User: The target is the MazG nucleotide pyrophosphohydrolase domain-containing protein from Erysipelothrix urinaevulpis: MMNNTIEIIQSMREKFGWDQTDSIPFLIDALHEEVLELKESLNEFDQAFQDELADVLMYAISIAIDKGYDIEKIIYEKAKKVEKREY

The starting nanobody is: QVQLVESGGGLVQAGDSLRLSCAASGRTLILNLIAWFRQAPGKEREFVAAINWRGGGTYYADSVRGRFTISKDNAKNTVNLRMNSLKSEDTAIYYCAAMKPFSDFDPPNEENYKYWGQGTQVTVSS

Co-folded model of the target and the binder:
Amino acid sequence: MMNNTIEIIQSMREKFGWDQTDSIPFLIDALHEEVLELKESLNEFDQAFQDELADVLMYAISIAIDKGYDIEKIIYEKAKKVEKREY
Amino acid sequence: QVQLVESGGGLVQAGDSLRLSCAASGRTLILNLIAWFRQAPGKEREFVAAINWRGGGTYYADSVRGRFTISKDNAKNTVNLRMNSLKSEDTAIYYCAAMKPFSDFDPPNEENYKYWGQGTQVTVSS
């Protein structure tokens, strides 16, 4: 499931050369801009919101890919820490 | 948001040249293609040319190939359309438009462009 999503994203990035040109700082800055686009899409048609959300996820996942993180592992470990906290 | 502002339109004679500019501002990191479209009175808007925002790939409609040149000025964050050998058929409002990176890659399809300028009038008299 996540491996297929990672493959889709990385294949698209390679087709356009973005895996070679996009630095981590650039991806973070682009993610920031896309989050603002997502916020503004709340007042648009639902398809626009879905498209912006997909863009946000693609930037965030691209950062994890380029860092060499296991996306499911880092999410799982963080979620376990949160579940152990008393609120 | 991305704001696109066109400039350089005007009245010229057939055979003349004209240069249009599109200035991009705002959230420009998330752009993929910048394109020119045009719309003549009573006609549908049509694709003219496009350029990759982060690369150099260019795309042209058959009606303008060899006469028009699209280019990007990285220092000014502008995309330019140099129009040579203008014809009366080139008379139109010219619109600048921008596409985001994770859309269907079909440069002539205006549905893929999220951001649009207000347009600049080009009139070619015979």

What is the site like?

Expert: It is mostly helical, with hydrophobic target residues such as M12, F16, W18, F26, M58 and Y59, and acidic ones such as D22, E33, E34, E37, E52 and D55. The starting binder has no reliable placement. All structures and binding outcomes here are computed, not measured. Numbering runs sequentially along each chain, without an antibody scheme.

User: The first candidate changes the binder with G26S in CDR1 and R54H in CDR2. How does it fare?

Expert: It is predicted to bind worse than the start. Neither design docks convincingly, so contacts cannot explain why.

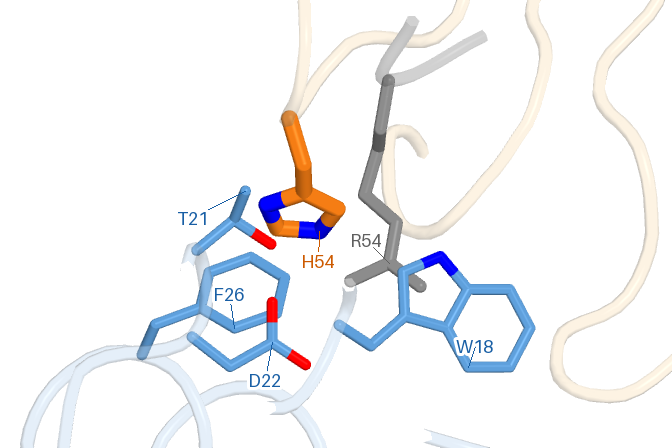
R54H near target W18, T21, D22 and F26, with the old side chain gray, the new one orange and target residues blue. Each close-up shows one of several predicted models, with close polar atoms joined by dashes; only those that persist from model to model count as bonds in the text.

User: What about G26H with K100Y, P101D and F105Y in CDR3?

Expert: This is less likely to bind, by the model, and its placement is uncertain. Removing a positive charge and adding a negative one may suit an acidic site poorly.

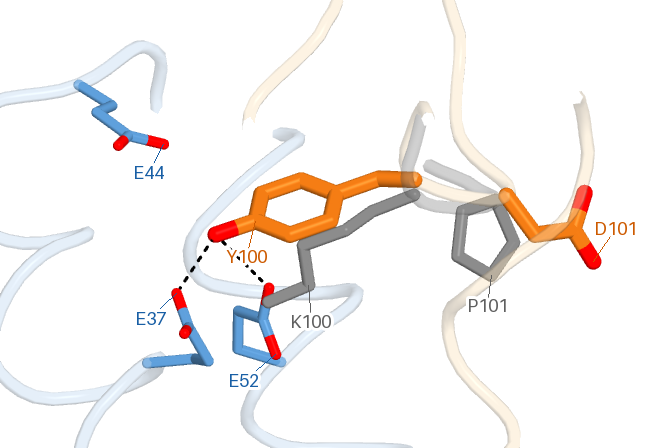
K100Y and P101D near target E37, E44 and E52, with the old binder laid onto the new pose.

User: And N32Q, N52D, S103A and D104E?

Expert: Predicted binding is about the same. Binder Q32 rests against target W18, but the other new residues find no lasting partner. The start remains the running best.

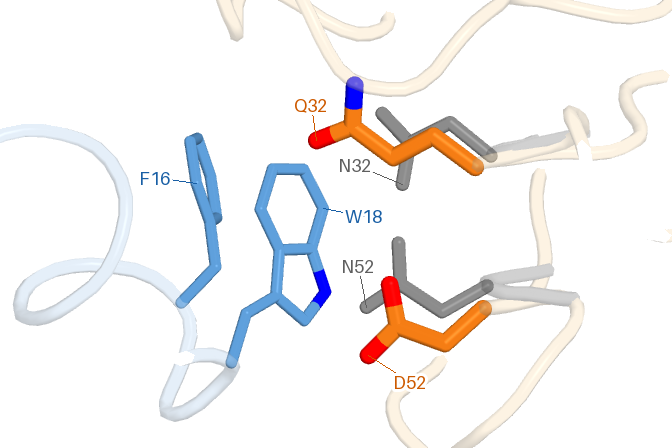
N32Q and N52D near target F16 and W18.

User: How about N32S with F105Y?

Expert: The prediction hardly moves. Shortening one side chain and adding a hydroxyl to another leaves the binder without a settled position.

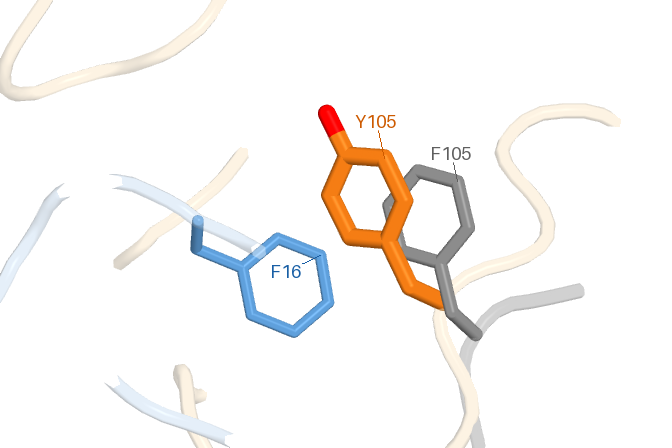
F105Y near target F16.

User: What do L29V and F102W do?

Expert: The candidate is about as likely to bind as the start, by the model. With a smaller CDR1 residue and a larger CDR3 ring, docking stays uncertain.

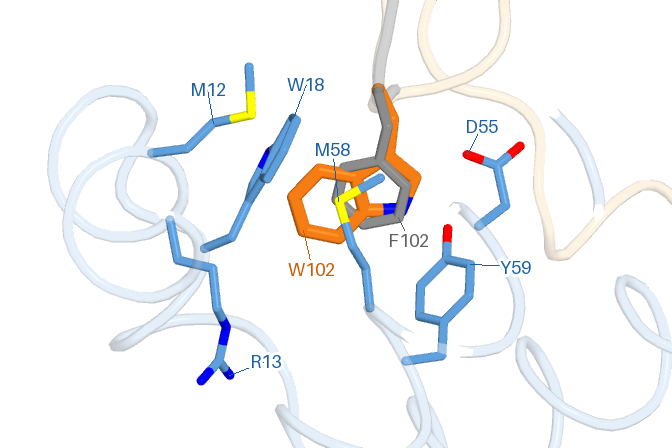
F102W among target M12, R13, W18, D55, M58 and Y59.

User: And L29Y with F102W?

Expert: That pair is predicted to bind worse than the start. It differs from the previous candidate only at binder position 29, so tyrosine seems less suitable there than valine, though no trustworthy pose shows why.

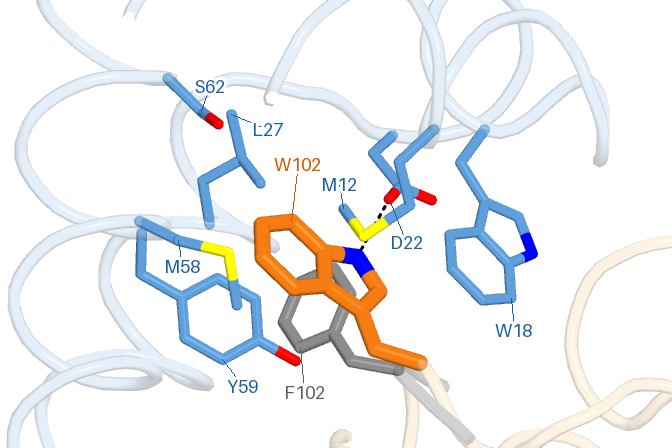
F102W near target M12, W18, M58 and Y59, with the old binder laid onto the new pose.

User: What happens with P101K and F105L?

Expert: This is predicted to bind far better and becomes the running best. A defined interface appears: binder K101 lies against target W18 and Y59 and forms a salt bridge with D22, while binder L105 meets target F16. Lysine plausibly fits because its hydrocarbon stem can cover rings while its charged tip reaches an acid. The two changes share the credit.

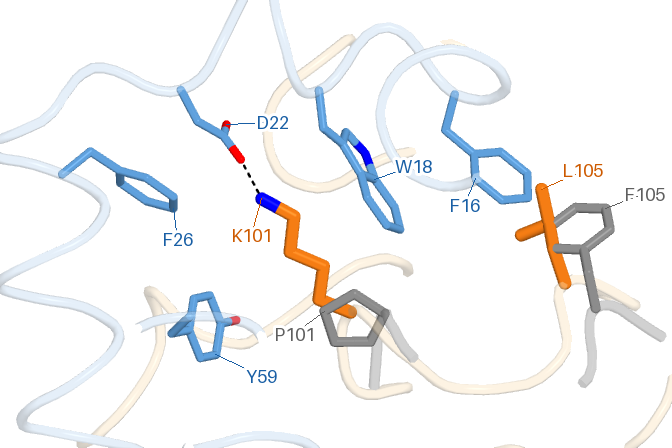
P101K and F105L near target F16, W18, D22, F26 and Y59.

User: From there, what about I30N and Y115W?

Expert: They make it less likely to bind, by the model. Binder I30 nestles against target A30, E34, E37 and Y59. Asparagine trades most of that packing for hydrogen bonds, which may not repay the loss of water around it. Binder W115 also loses the tyrosine's hydrogen bond to target E37.

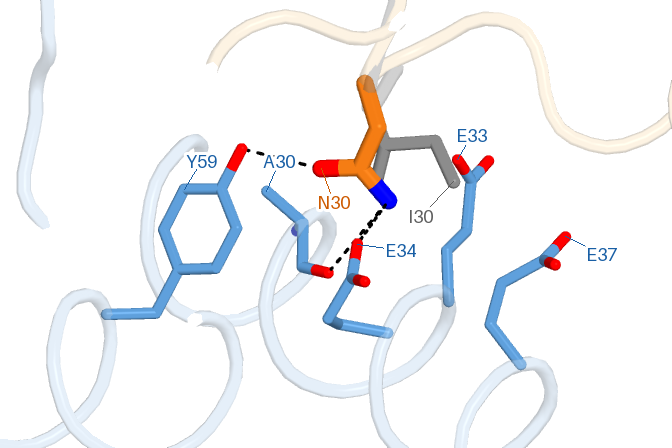
I30N near target A30, E33, E34, E37 and Y59.

User: And G26L with L105V?

Expert: The candidate is predicted to bind far worse, and the defined pose disappears. Valine may be too short to reach target F16, or leucine may crowd the spot where binder G26 grazes target E33.

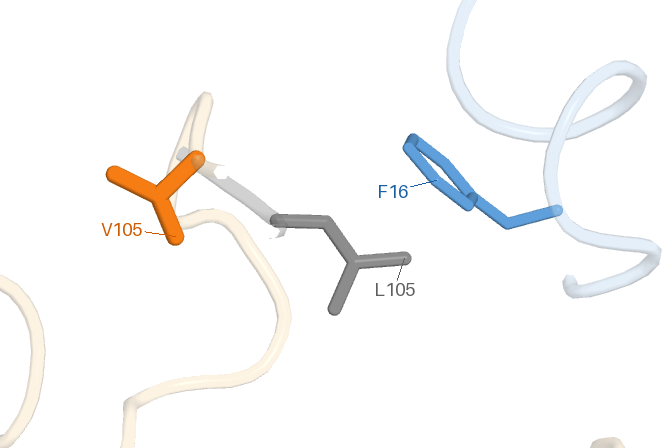
L105V near target F16.

User: How do G55L and F102W fare?

Expert: They are predicted to bind better, and both carry forward. Binder L55 reaches target T21, where glycine has no steady contact. Binder W102 keeps the phenylalanine's contacts with target M12, W18, D55, M58 and Y59 and adds R13. The larger ring may fill this pocket more fully now that the binder is seated, though L55 could also account for the gain.

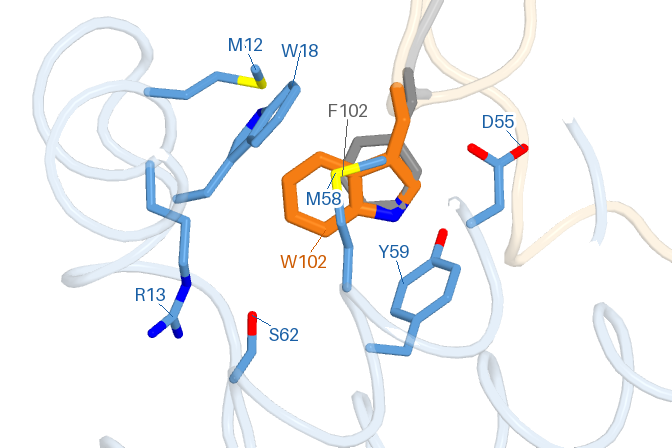
F102W among target M12, R13, W18, D55, M58, Y59 and S62.

User: What about R54Q and L55F?

Expert: The result is less likely to bind, by the model. Binder Q54 hydrogen-bonds to target T21 and D22 but lacks arginine's salt bridge to D22 and its packing against F26. Binder F55 gains target W18, while binder K101 loses target Y59. The extra ring apparently cannot offset these losses.

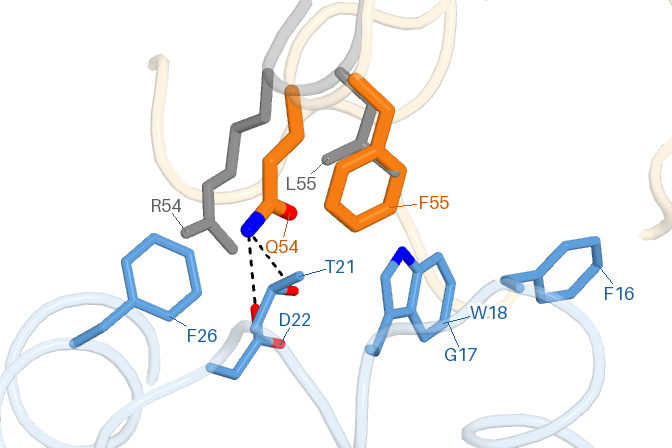
R54Q and L55F near target W18, T21, D22 and F26.

User: And I30H with K101F?

Expert: This is predicted to bind worse. Binder F101 adds contact with target F26 but cannot form the salt bridge to D22. Binder H30 loses target A30, E34 and Y59. Elsewhere, binder L29 slips off target F26 and A30, and binder K114 loses its salt bridge to target E37, suggesting a wider disturbance.

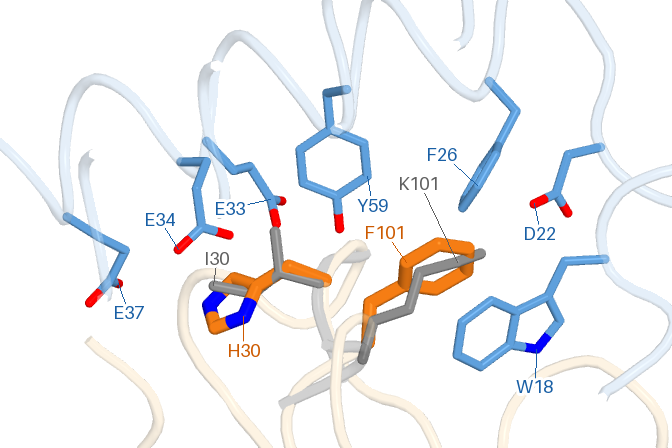
I30H and K101F near target W18, D22, F26, E33, E34, E37 and Y59.

User: What do L29I and I30V do?

Expert: They leave it far less likely to bind, by the model. Binder I29 keeps the leucine's partners, but V30, one carbon shorter than isoleucine, loses target E34, E37 and Y59. That points toward reach at position 30, although the altered branching at 29 could also matter.

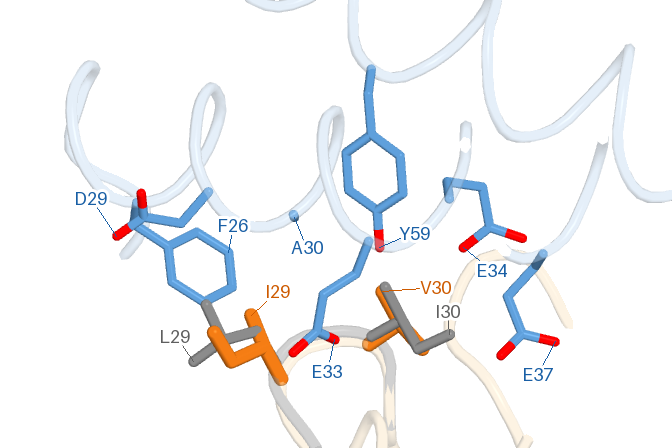
L29I and I30V near target F26, D29, A30, E33, E34, E37 and Y59.

User: How about T28M, N32V and I34M?

Expert: This candidate is predicted to bind better and becomes the running best. Binder V32 sits against target W18, which asparagine only brushes, so a nonpolar neighbor may suit that ring. Binder M34 has no steady target contact, M28 gives up a backbone hydrogen bond to target E33, and binder I30 loses target Y59. The contacts explain the gain only partly.

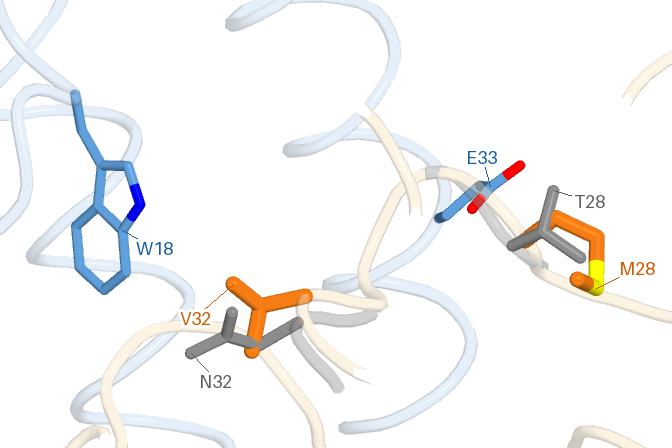
T28M and N32V near target W18 and E33.

User: And N52D, G57T, S103I and P108D?

Expert: These make it more likely to bind, by the model, and all carry forward. Binder I103 only skims target M12, F16 and W18, and the others make no lasting target contact. However, binder R54 engages target T21 more closely and binder D104 now meets target F16, so the benefit may come indirectly through loop shape.

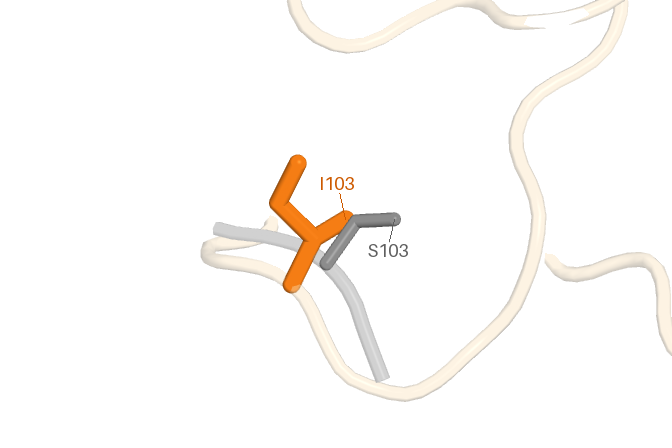
S103I, with no target residue close enough to be drawn.

User: What about K101P, W102F, I103S and L105F?

Expert: The candidate is predicted to bind far worse. These changes restore the starting residues. Binder P101 loses target D22 and Y59, F102 loses I9, R13, W18 and D55, and S103 only brushes M12. Binder F105 gains target M12 and K15, but binder R54 loses its hydrogen bonds to target T21. Much of the CDR3 anchoring seems to go at once.

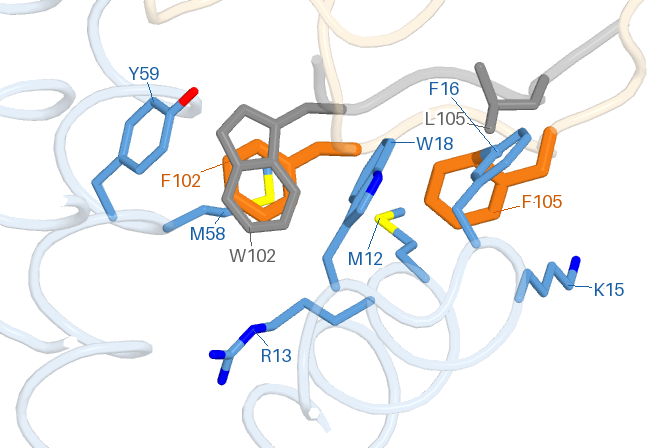
W102F and L105F near target M12, R13, K15, F16, W18, M58 and Y59.

User: And I30Y with I103M?

Expert: This is far less likely to bind, by the model, and no longer docks reliably. Tyrosine may be too bulky where binder I30 fits against target E33, E34 and E37, though M103 could contribute.

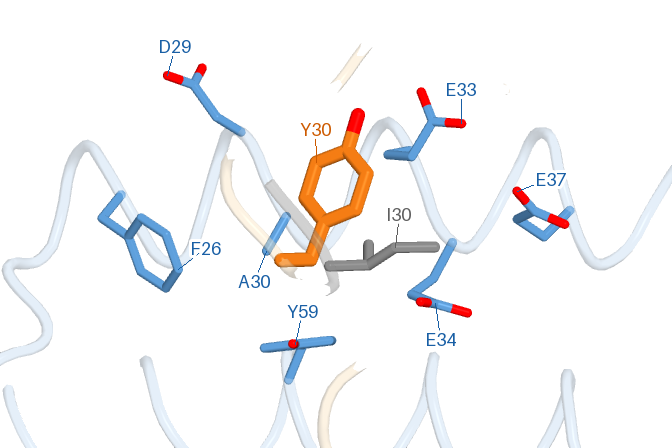
I30Y near target F26, D29, A30, E33, E34, E37 and Y59.

User: Which design is best overall?

Expert: It combines T28M, N32V, I34M, N52D, G55L, G57T, P101K, F102W, S103I, F105L and P108D, and is predicted to bind far better than the start, with a confidently modelled interface.

Its sequence is: QVQLVESGGGLVQAGDSLRLSCAASGRMLILVLMAWFRQAPGKEREFVAAIDWRLGTTYYADSVRGRFTISKDNAKNTVNLRMNSLKSEDTAIYYCAAMKKWIDLDPDNEENYKYWGQGTQVTVSS

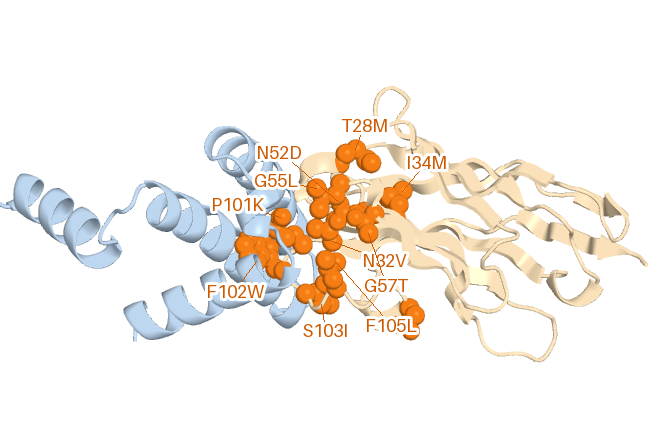
The final complex, with the target pale blue, the binder pale orange and side chains that differ from the start as orange spheres.

User: What does this target want from a binder?

Expert: The predictions favor a hydrophobic core flanked by positive charge. Binder W102 supplies a large ring for the pocket around target M12, W18, M58 and Y59. Aliphatic binder residues cover nearby surfaces: L105 on target F16 and W18, V32 on W18, and L55 on T21. Binder L29 and I30 fit along the target helix around E33.

Long, basic side chains meet the acids: binder K101 and R54 pair with target D22, K100 with E34, E52 and D55, R27 with E37 and E40, and K114 with E52. Binder Y115 adds a hydrogen bond to target E37.

The predictions argue against removing the charge at binder 54 or 101, shrinking 102 or 105, or replacing I30 with something shorter, polar or aromatic. Because changes come in groups, these lessons about single positions remain inferences.